# Tuning a minibinder against a Sphingobacterium PsbP-domain protein

The target is a PsbP C-terminal domain-containing protein from Sphingobacterium, and the starting point was a 79-residue helical minibinder.

Target sequence: MKKTLLLLTLLVFLSTTNGQEQYLNKDFGFEAVIPKEWSVYKETPAPTSNYMIIAWGMPKLYSEMEKEEIENSVSITCIKSPNIKDAEDLAEKDYKRVSGFAQKIHRQKADSSEILAYYTSSIIKMKYYVTKQYFIHRNGIGYIINFTATPGTFTTNQPKFEEFFKTVKIE

Starting binder sequence: SDEKEFAKSPAFINLLKYLRAVYDQAAWKAKFLKEEGDTEEDFAMVEKSEKKIKILEKLFDFILKRFPESEEIKKILSN

Modelled complex:
Amino acid sequence: MKKTLLLLTLLVFLSTTNGQEQYLNKDFGFEAVIPKEWSVYKETPAPTSNYMIIAWGMPKLYSEMEKEEIENSVSITCIKSPNIKDAEDLAEKDYKRVSGFAQKIHRQKADSSEILAYYTSSIIKMKYYVTKQYFIHRNGIGYIINFTATPGTFTTNQPKFEEFFKTVKIE
Amino acid sequence: SDEKEFAKSPAFINLLKYLRAVYDQAAWKAKFLKEEGDTEEDFAMVEKSEKKIKILEKLFDFILKRFPESEEIKKILSN
């Protein structure tokens, strides 16, 4: 099924110029299927030969808990660095970078030794966020795949993020 | 009067919003880790979070009773 889906996805990409459902990044060795209703964040840093980030906003939804419309986000960060040895090292270095405003909540038991999953939290501008994170290291490239939401929106949108994560193929 | 003006100040309102975020964090962590936690560290975090919830609930109750006419404070601190 996944190999058949990959083949069909590649054929669709070849038959459509700028299709929003398929994203292929040859420089960083991954592909994913992006839901059409997600919007691309345009303020992310420009990629370099060894670093990129791409991020999307999920459709806004009103939250009774936060009493406002909330936009959850999804991002993929790719890092080529000889100083990152595996997924555990990638996760440790990423946490060091953000530990001033974020804290680990829980490490999820993994079905695979190549994929680490964490829940982390932060308070930014007086609002609490939870981030579900996947860390993968393969072929010298670190991948950080994040879903960030508020308590009032997390349960609604997490399944959509998990379906997206299933479409992510790393070479 | 001075106290009532303080209660409307942006600084105080932002402090209450921050305290509400700290409460929401503790509540989410406790609920999540009660359901998904499986280590002694997870259980210790539940206990720490529940203590924080208890302290903040007492503080919010005090503030709500002190400023019962403030719809803005009620919106921030009430569920």

The site lay mostly on the target's strands, around Q103, I105, H106, Y119, S121, I123, K127, Y128 and V130, with M126 and P151 in loops and K67 off to one side. The starting binder laid its second helix across this surface, from N14 to L33. Its third helix added a hydrogen bond from D42 to target H106, and its fourth brought K75 against target K67.

All structures and binding changes here came from computer predictions, with nothing measured in the lab. Each design added mutations to the best design so far and was compared with it.

## Design 1: N14I+N79I

In the computational screen, N14I+N79I was predicted to leave binding about the same. Binder N14, on the second helix, rested against target M126, and isoleucine did likewise. A greasy side chain would seem a natural partner for methionine, but no benefit showed. At the binder's C-terminus, I79 lost the faint contact N79 had made with target K67.

This model also placed binder D24 close to target E66, an awkward pairing of negative charges. The starting design stayed in place.

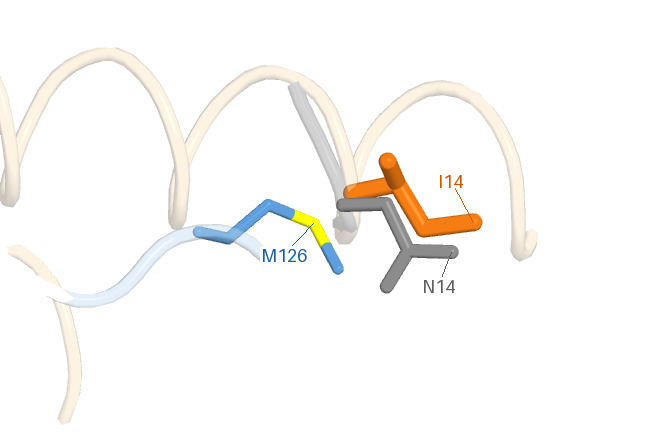
N14I beside target M126, with the old side chain in gray, the new one in orange and target residues in blue, as in all the close-ups. Each close-up shows one of several predicted models, with close polar atoms joined by dashes; some don't hold up in repeat predictions, and the text doesn't count them.

## Design 2: K29N+N79W

In the modelled complex, K29N+N79W was roughly neutral for affinity. Binder K29 had hydrogen-bonded to target Q103 while lying against I105. The shorter asparagine kept the I105 contact and bonded to target Y128 instead, so one polar link may have replaced another. W79 found no lasting partner despite its large ring. Neither mutation was kept.

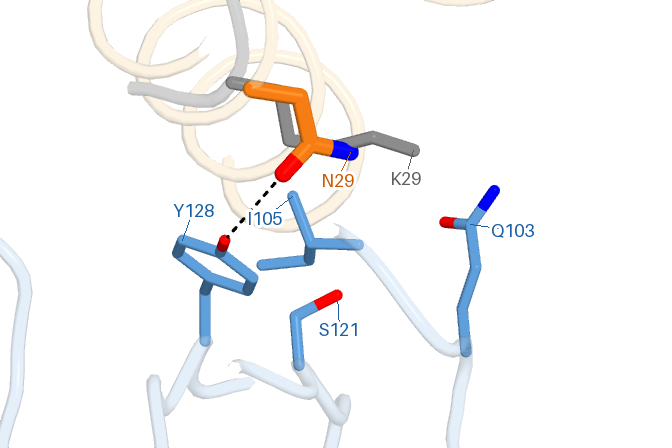
K29N with target Q103, I105, S121 and Y128.

## Design 3: A21I+F32N

The predicted binding outlook for A21I+F32N was strongly negative. The complex could not be modelled reliably, leaving only the old contacts to reason from.

Binder A21 had nestled against target I123 and K127, where a branched isoleucine may not fit. Binder F32 had covered target I105, H106 and Y119, a broad patch that a small polar amide would struggle to fill. Either change could have been responsible, and both were dropped.

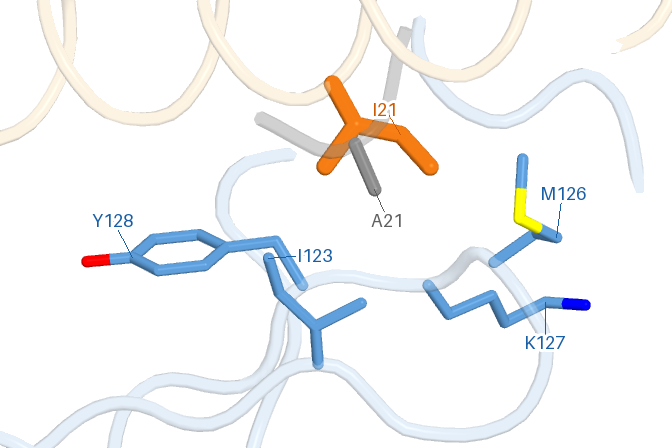
A21I with target I123, M126, K127 and Y128.

## Design 4: V22L+F32H

The predictions suggested that V22L+F32H left affinity much higher. Binder V22 had only grazed target I123, while the longer leucine made proper hydrophobic contact with it.

At binder position 32, histidine gave up phenylalanine's contact with target I105 but stayed against H106 and Y119, and it added a hydrogen bond to H106. A flat ring with polar nitrogens plausibly suits this partly aromatic, partly polar patch. Binder W28 also picked up target Y119. The gain could not be divided between the mutations, and the pair became the best design so far.

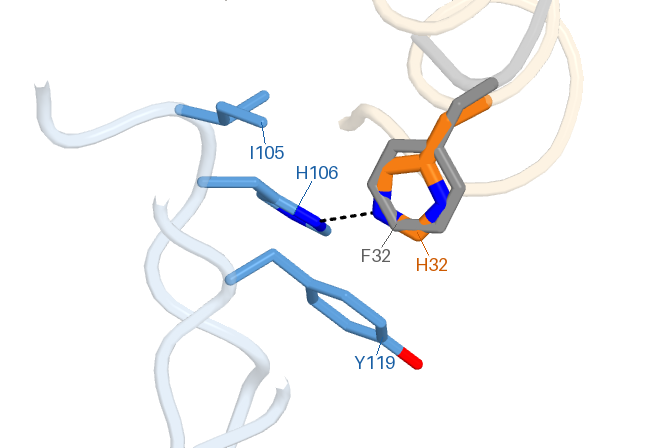
F32H with target I105, H106 and Y119.

## Design 5: N14L+K29S

With N14L+K29S in place, the binder was predicted to underperform the best design so far. L14 only brushed target M126. S29 lost lysine's hydrogen bond to target Q103 and kept just glancing contacts with I105 and Y128, perhaps because serine is too short to reach across.

Other binder residues shifted too. Y18 gained target M126 and Q25 took over the bond to Q103, but K17, A21 and K75 lost their contacts with target M126, K127 and K67, respectively. The pair was discarded.

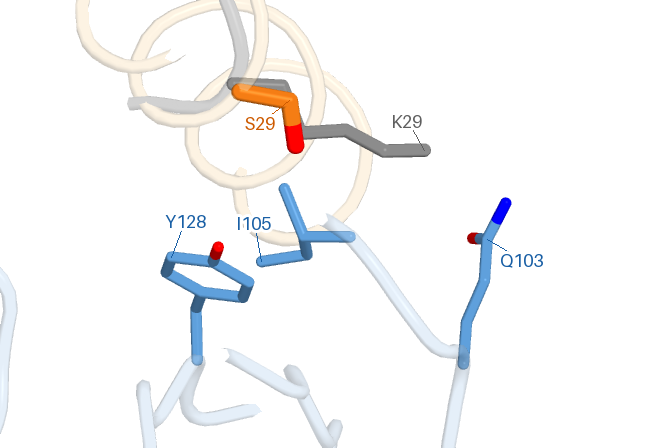
K29S with target Q103, I105 and Y128.

## Design 6: Y18T+K75E

After Y18T+K75E, the computed affinity was far lower. Binder Y18 had leaned on target I123, whereas the small threonine lost that contact and scarcely reached M126. Removing the ring probably left hydrophobic surface uncovered.

On the fourth helix, K75 had lain against target K67. Glutamate might have been expected to pair with that lysine, yet it made only slight contact and no salt bridge. Neither mutation went forward.

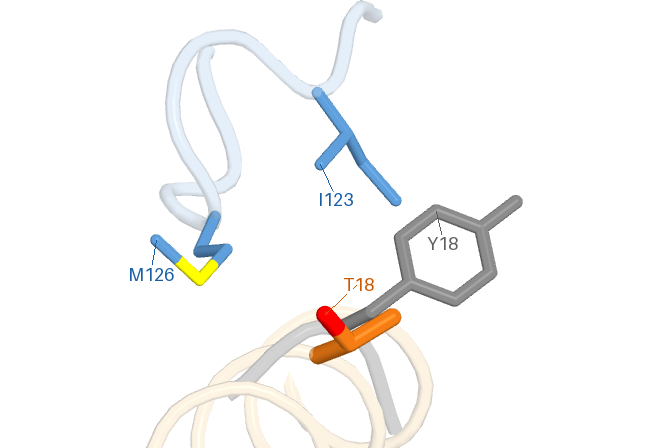
Y18T with target I123 and M126.

## Design 7: D24N+K52I

D24N+K52I was predicted to strengthen binding. Binder D24 had sat against target Y128, while N24 made light contacts with M65, E66, Y128 and P151. Asparagine is about the size of aspartate but uncharged, so it may have relieved the repulsion from target E66 hinted at in design 1.

Position 52, on the binder's third helix, had no steady contact with the target as either lysine or isoleucine, though an indirect effect remained possible. Despite losing the hydrogen bond from binder Q25 to target S121, this became the best design so far.

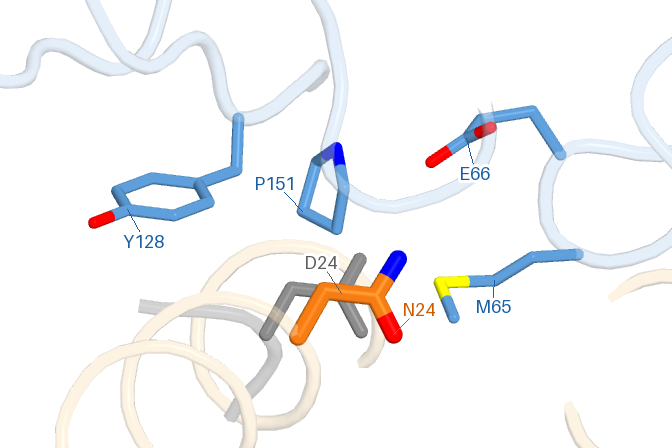
D24N with target M65, E66, Y128 and P151.

## Design 8: N14M+H32V+L33S+E36A

For the modelled complex, N14M+H32V+L33S+E36A was a sharply affinity-reducing change. M14 just skimmed target M126, which binder Y18 now contacted.

The other mutations clustered around target H106. V32 lost the histidine's contacts with H106 and Y119, forming a backbone hydrogen bond with target R107 instead. S33 lost leucine's hold on I105 and H106, and A36 lost the backbone hydrogen bond that E36 had made with H106. Shrinking these neighbours together probably stripped too much from that end of the helix. The set was rejected.

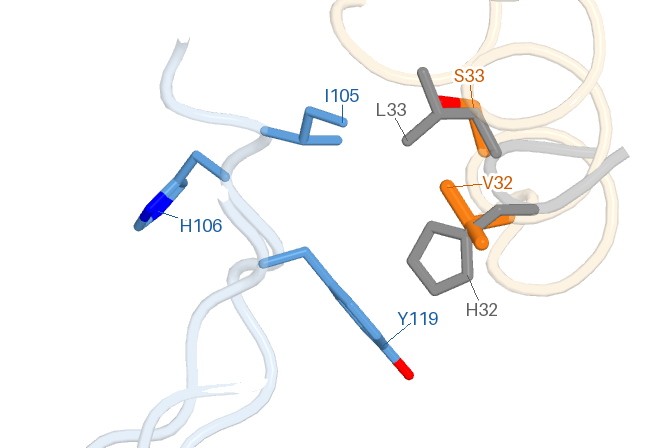
H32V and L33S with target I105, H106 and Y119.

## Design 9: F12Y+M45E+S70N+E71K

The predicted outlook for F12Y+M45E+S70N+E71K was positive. None of these positions held a steady contact with the target, before or after. They lay on the binder's second helix (12), third helix (45), a loop (70) and fourth helix (71).

At the interface, binder Y18 gained target M126 and binder W28 lost target F154. The contacts did not explain the improvement, although changes to the binder's own fold or surface charge could have contributed. All four mutations joined the best design so far.

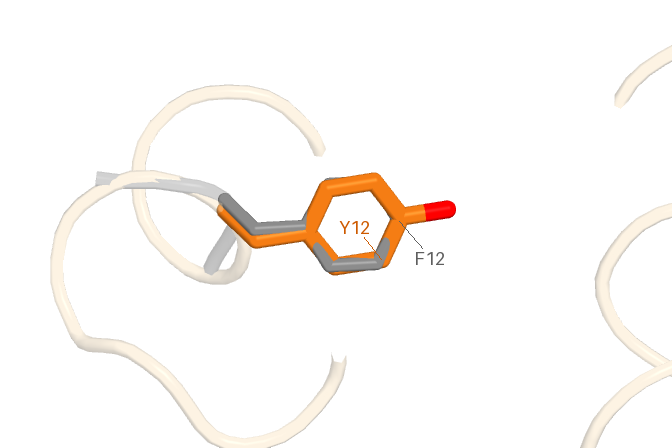
F12Y, with no target residue close enough to be drawn.

## Design 10: K17D+L33Q+E36Q+K75N

It would seem from the predictions that K17D+L33Q+E36Q+K75N left affinity far lower. No trustworthy binding arrangement emerged.

Every mutated residue had been touching the target: K17 at M126, L33 and E36 at H106, and K75 at K67, where it also made a backbone hydrogen bond. Lysine's long carbon chain can serve as a hydrophobic contact, which aspartate and asparagine largely lack, and glutamine is more polar than leucine. These were plausible costs, but none was tested alone. The mutations were dropped.

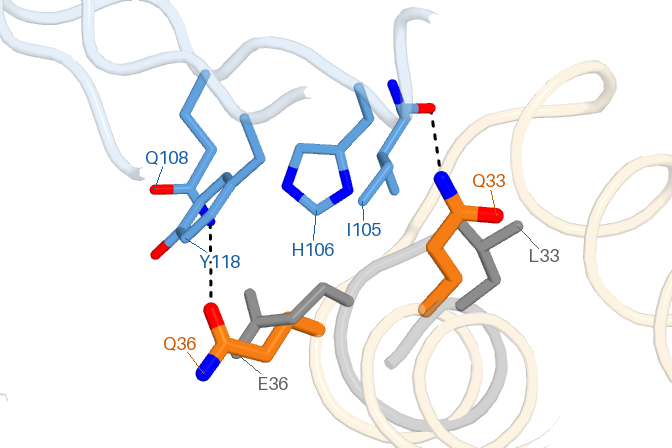
L33Q and E36Q with target I105, H106, Q108 and Y118.

## Design 11: N14L+E36K

Carrying N14L+E36K, the binder was predicted to fall well short of the best design so far. L14 still met target M126, and K36 preserved the backbone hydrogen bond with target H106, so the contacts offered no explanation.

Reversing the charge at position 36 might be unfavorable near target R107 and K109. However, N14L had also appeared in the weaker design 5, so it could not be cleared. Neither was kept.

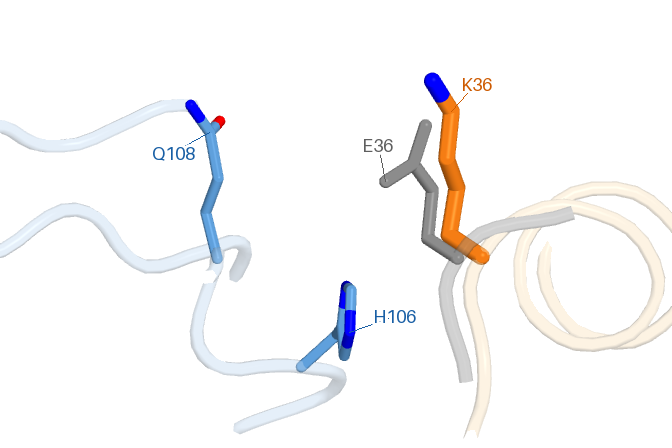
E36K with target H106 and Q108.

## Design 12: A21V+D42S

After A21V+D42S, the expected affinity was lower. V21 touched more of the target than alanine had, adding M126 and Y128 to I123 and K127. Its neighbours on the binder lost out, however: K17 let go of target M126, Y18 of I123 and N24 of Y128.

The larger side chain may have propped the helix away from the surface, which would also fit the result with isoleucine in design 3. S42 also lost aspartate's faint contacts with target I105 and H106. The pair was set aside.

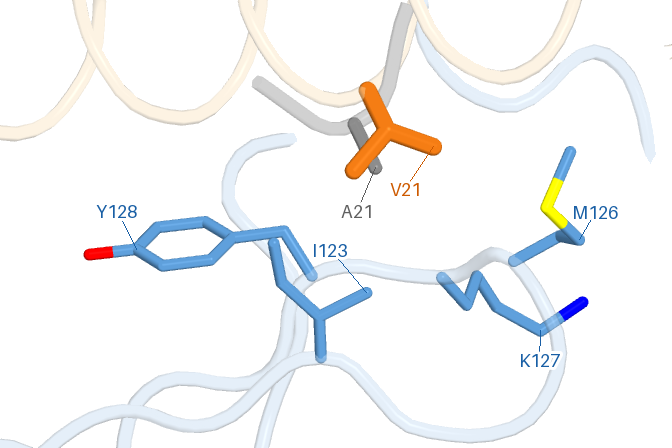
A21V with target I123, M126, K127 and Y128.

## Design 13: Y18L+W28Y

Y18L+W28Y was predicted to weaken binding greatly. Binder Y18 had covered target I123 and M126, and leucine only grazed them. Binder W28 had spanned target I105, Y119, Y128, V130 and P151, while the smaller tyrosine kept the others but lost Y119.

Both mutations reduced the ring surface facing hydrophobic parts of the target, a likely reason for the decline, though their shares were unknown. Both were discarded.

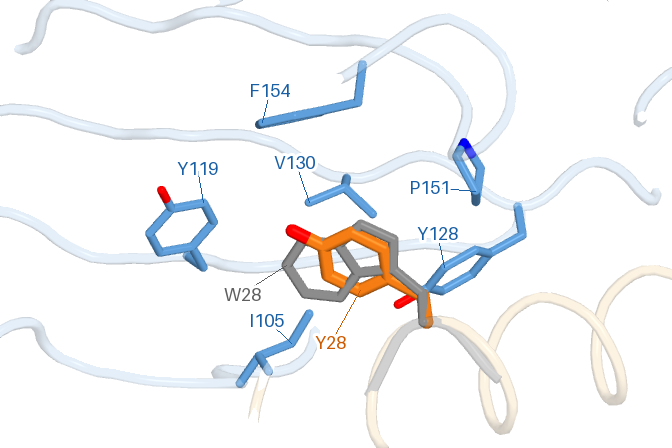
W28Y with target I105, Y119, Y128, V130, P151 and F154.

## Design 14: N14M+N79K

In the model, N14M+N79K was essentially affinity-neutral. M14 lay against target M126 as asparagine had, and K79 kept the same marginal contact with target K67. As in design 1, changing these peripheral positions made little difference, and the best design so far was retained.

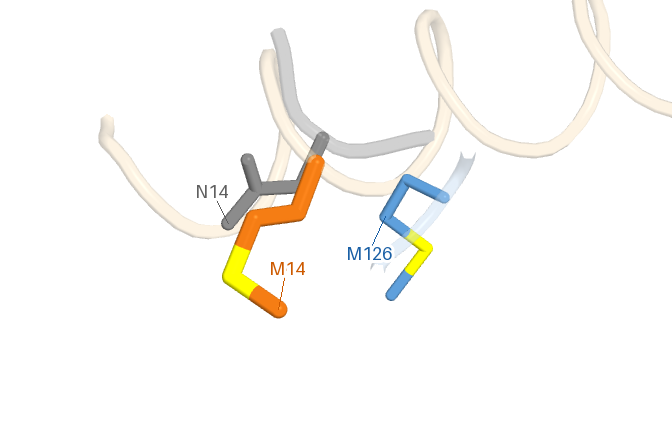
N14M with target M126.

## Design 15: N14M+L22W

The computed outlook for N14M+L22W was strongly negative. M14 again met target M126. Binder L22 had by now only a light contact with target I123, and tryptophan made no steady contact at all. Binder W28 regained target F154, but both it and N24 lost target Y128, and A21 lost I123.

Since N14M had been tolerated in design 14, L22W was the likelier cause, perhaps because its bulk disturbed how the helix sat. The pair was not adopted.

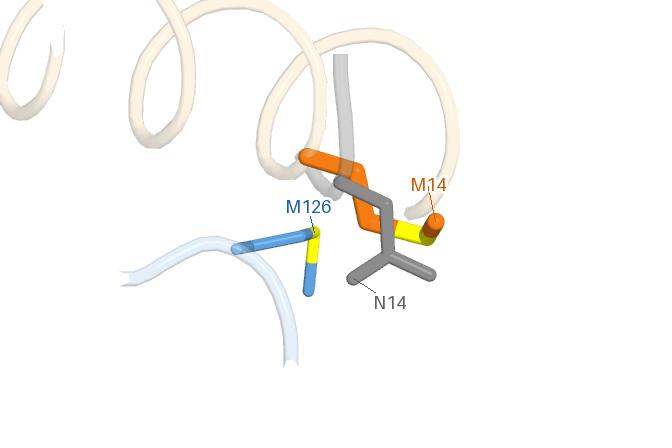
N14M with target M126.

## The final binder

The overall best was design 9, carrying F12Y+V22L+D24N+F32H+M45E+K52I+S70N+E71K. It was predicted to bind far better than the starting design, with a confidently modelled interface.

Final binder sequence: SDEKEFAKSPAYINLLKYLRALYNQAAWKAKHLKEEGDTEEDFAEVEKSEKIIKILEKLFDFILKRFPENKEIKKILSN

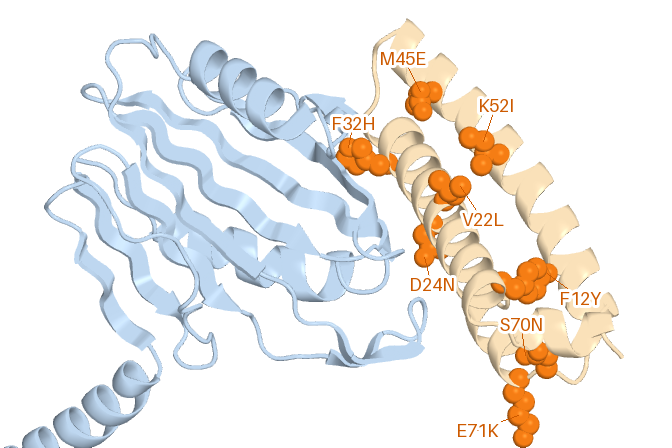
The final complex, with the target in pale blue, the binder in pale orange and side chains that differ from the start as orange spheres.

## What this target wants

Mutations always came in groups, so preferences at single positions are inferences. The predictions favor a helix with large aromatics at binder positions 18 and 28: tyrosine over target I123 and M126, and tryptophan across I105, Y119, Y128, V130 and P151. Between them, they favor a small alanine at 21, a medium-sized leucine at 22 and an uncharged asparagine at 24, near target E66.

Around target H106, they favor histidine at 32, leucine at 33 and glutamate at 36. Binder 29 appears to need a polar side chain long enough to reach target Q103 or Y128. The lysines at 17 and 75, against target M126 and K67, look worth keeping. Position 79 seems permissive, and hydrophobic replacements at 14 brought no evident gain.

The predictions argue against adding bulk at 21, placing tryptophan at 22, shrinking the aromatics at 18 and 28, or trimming the side chains around target H106.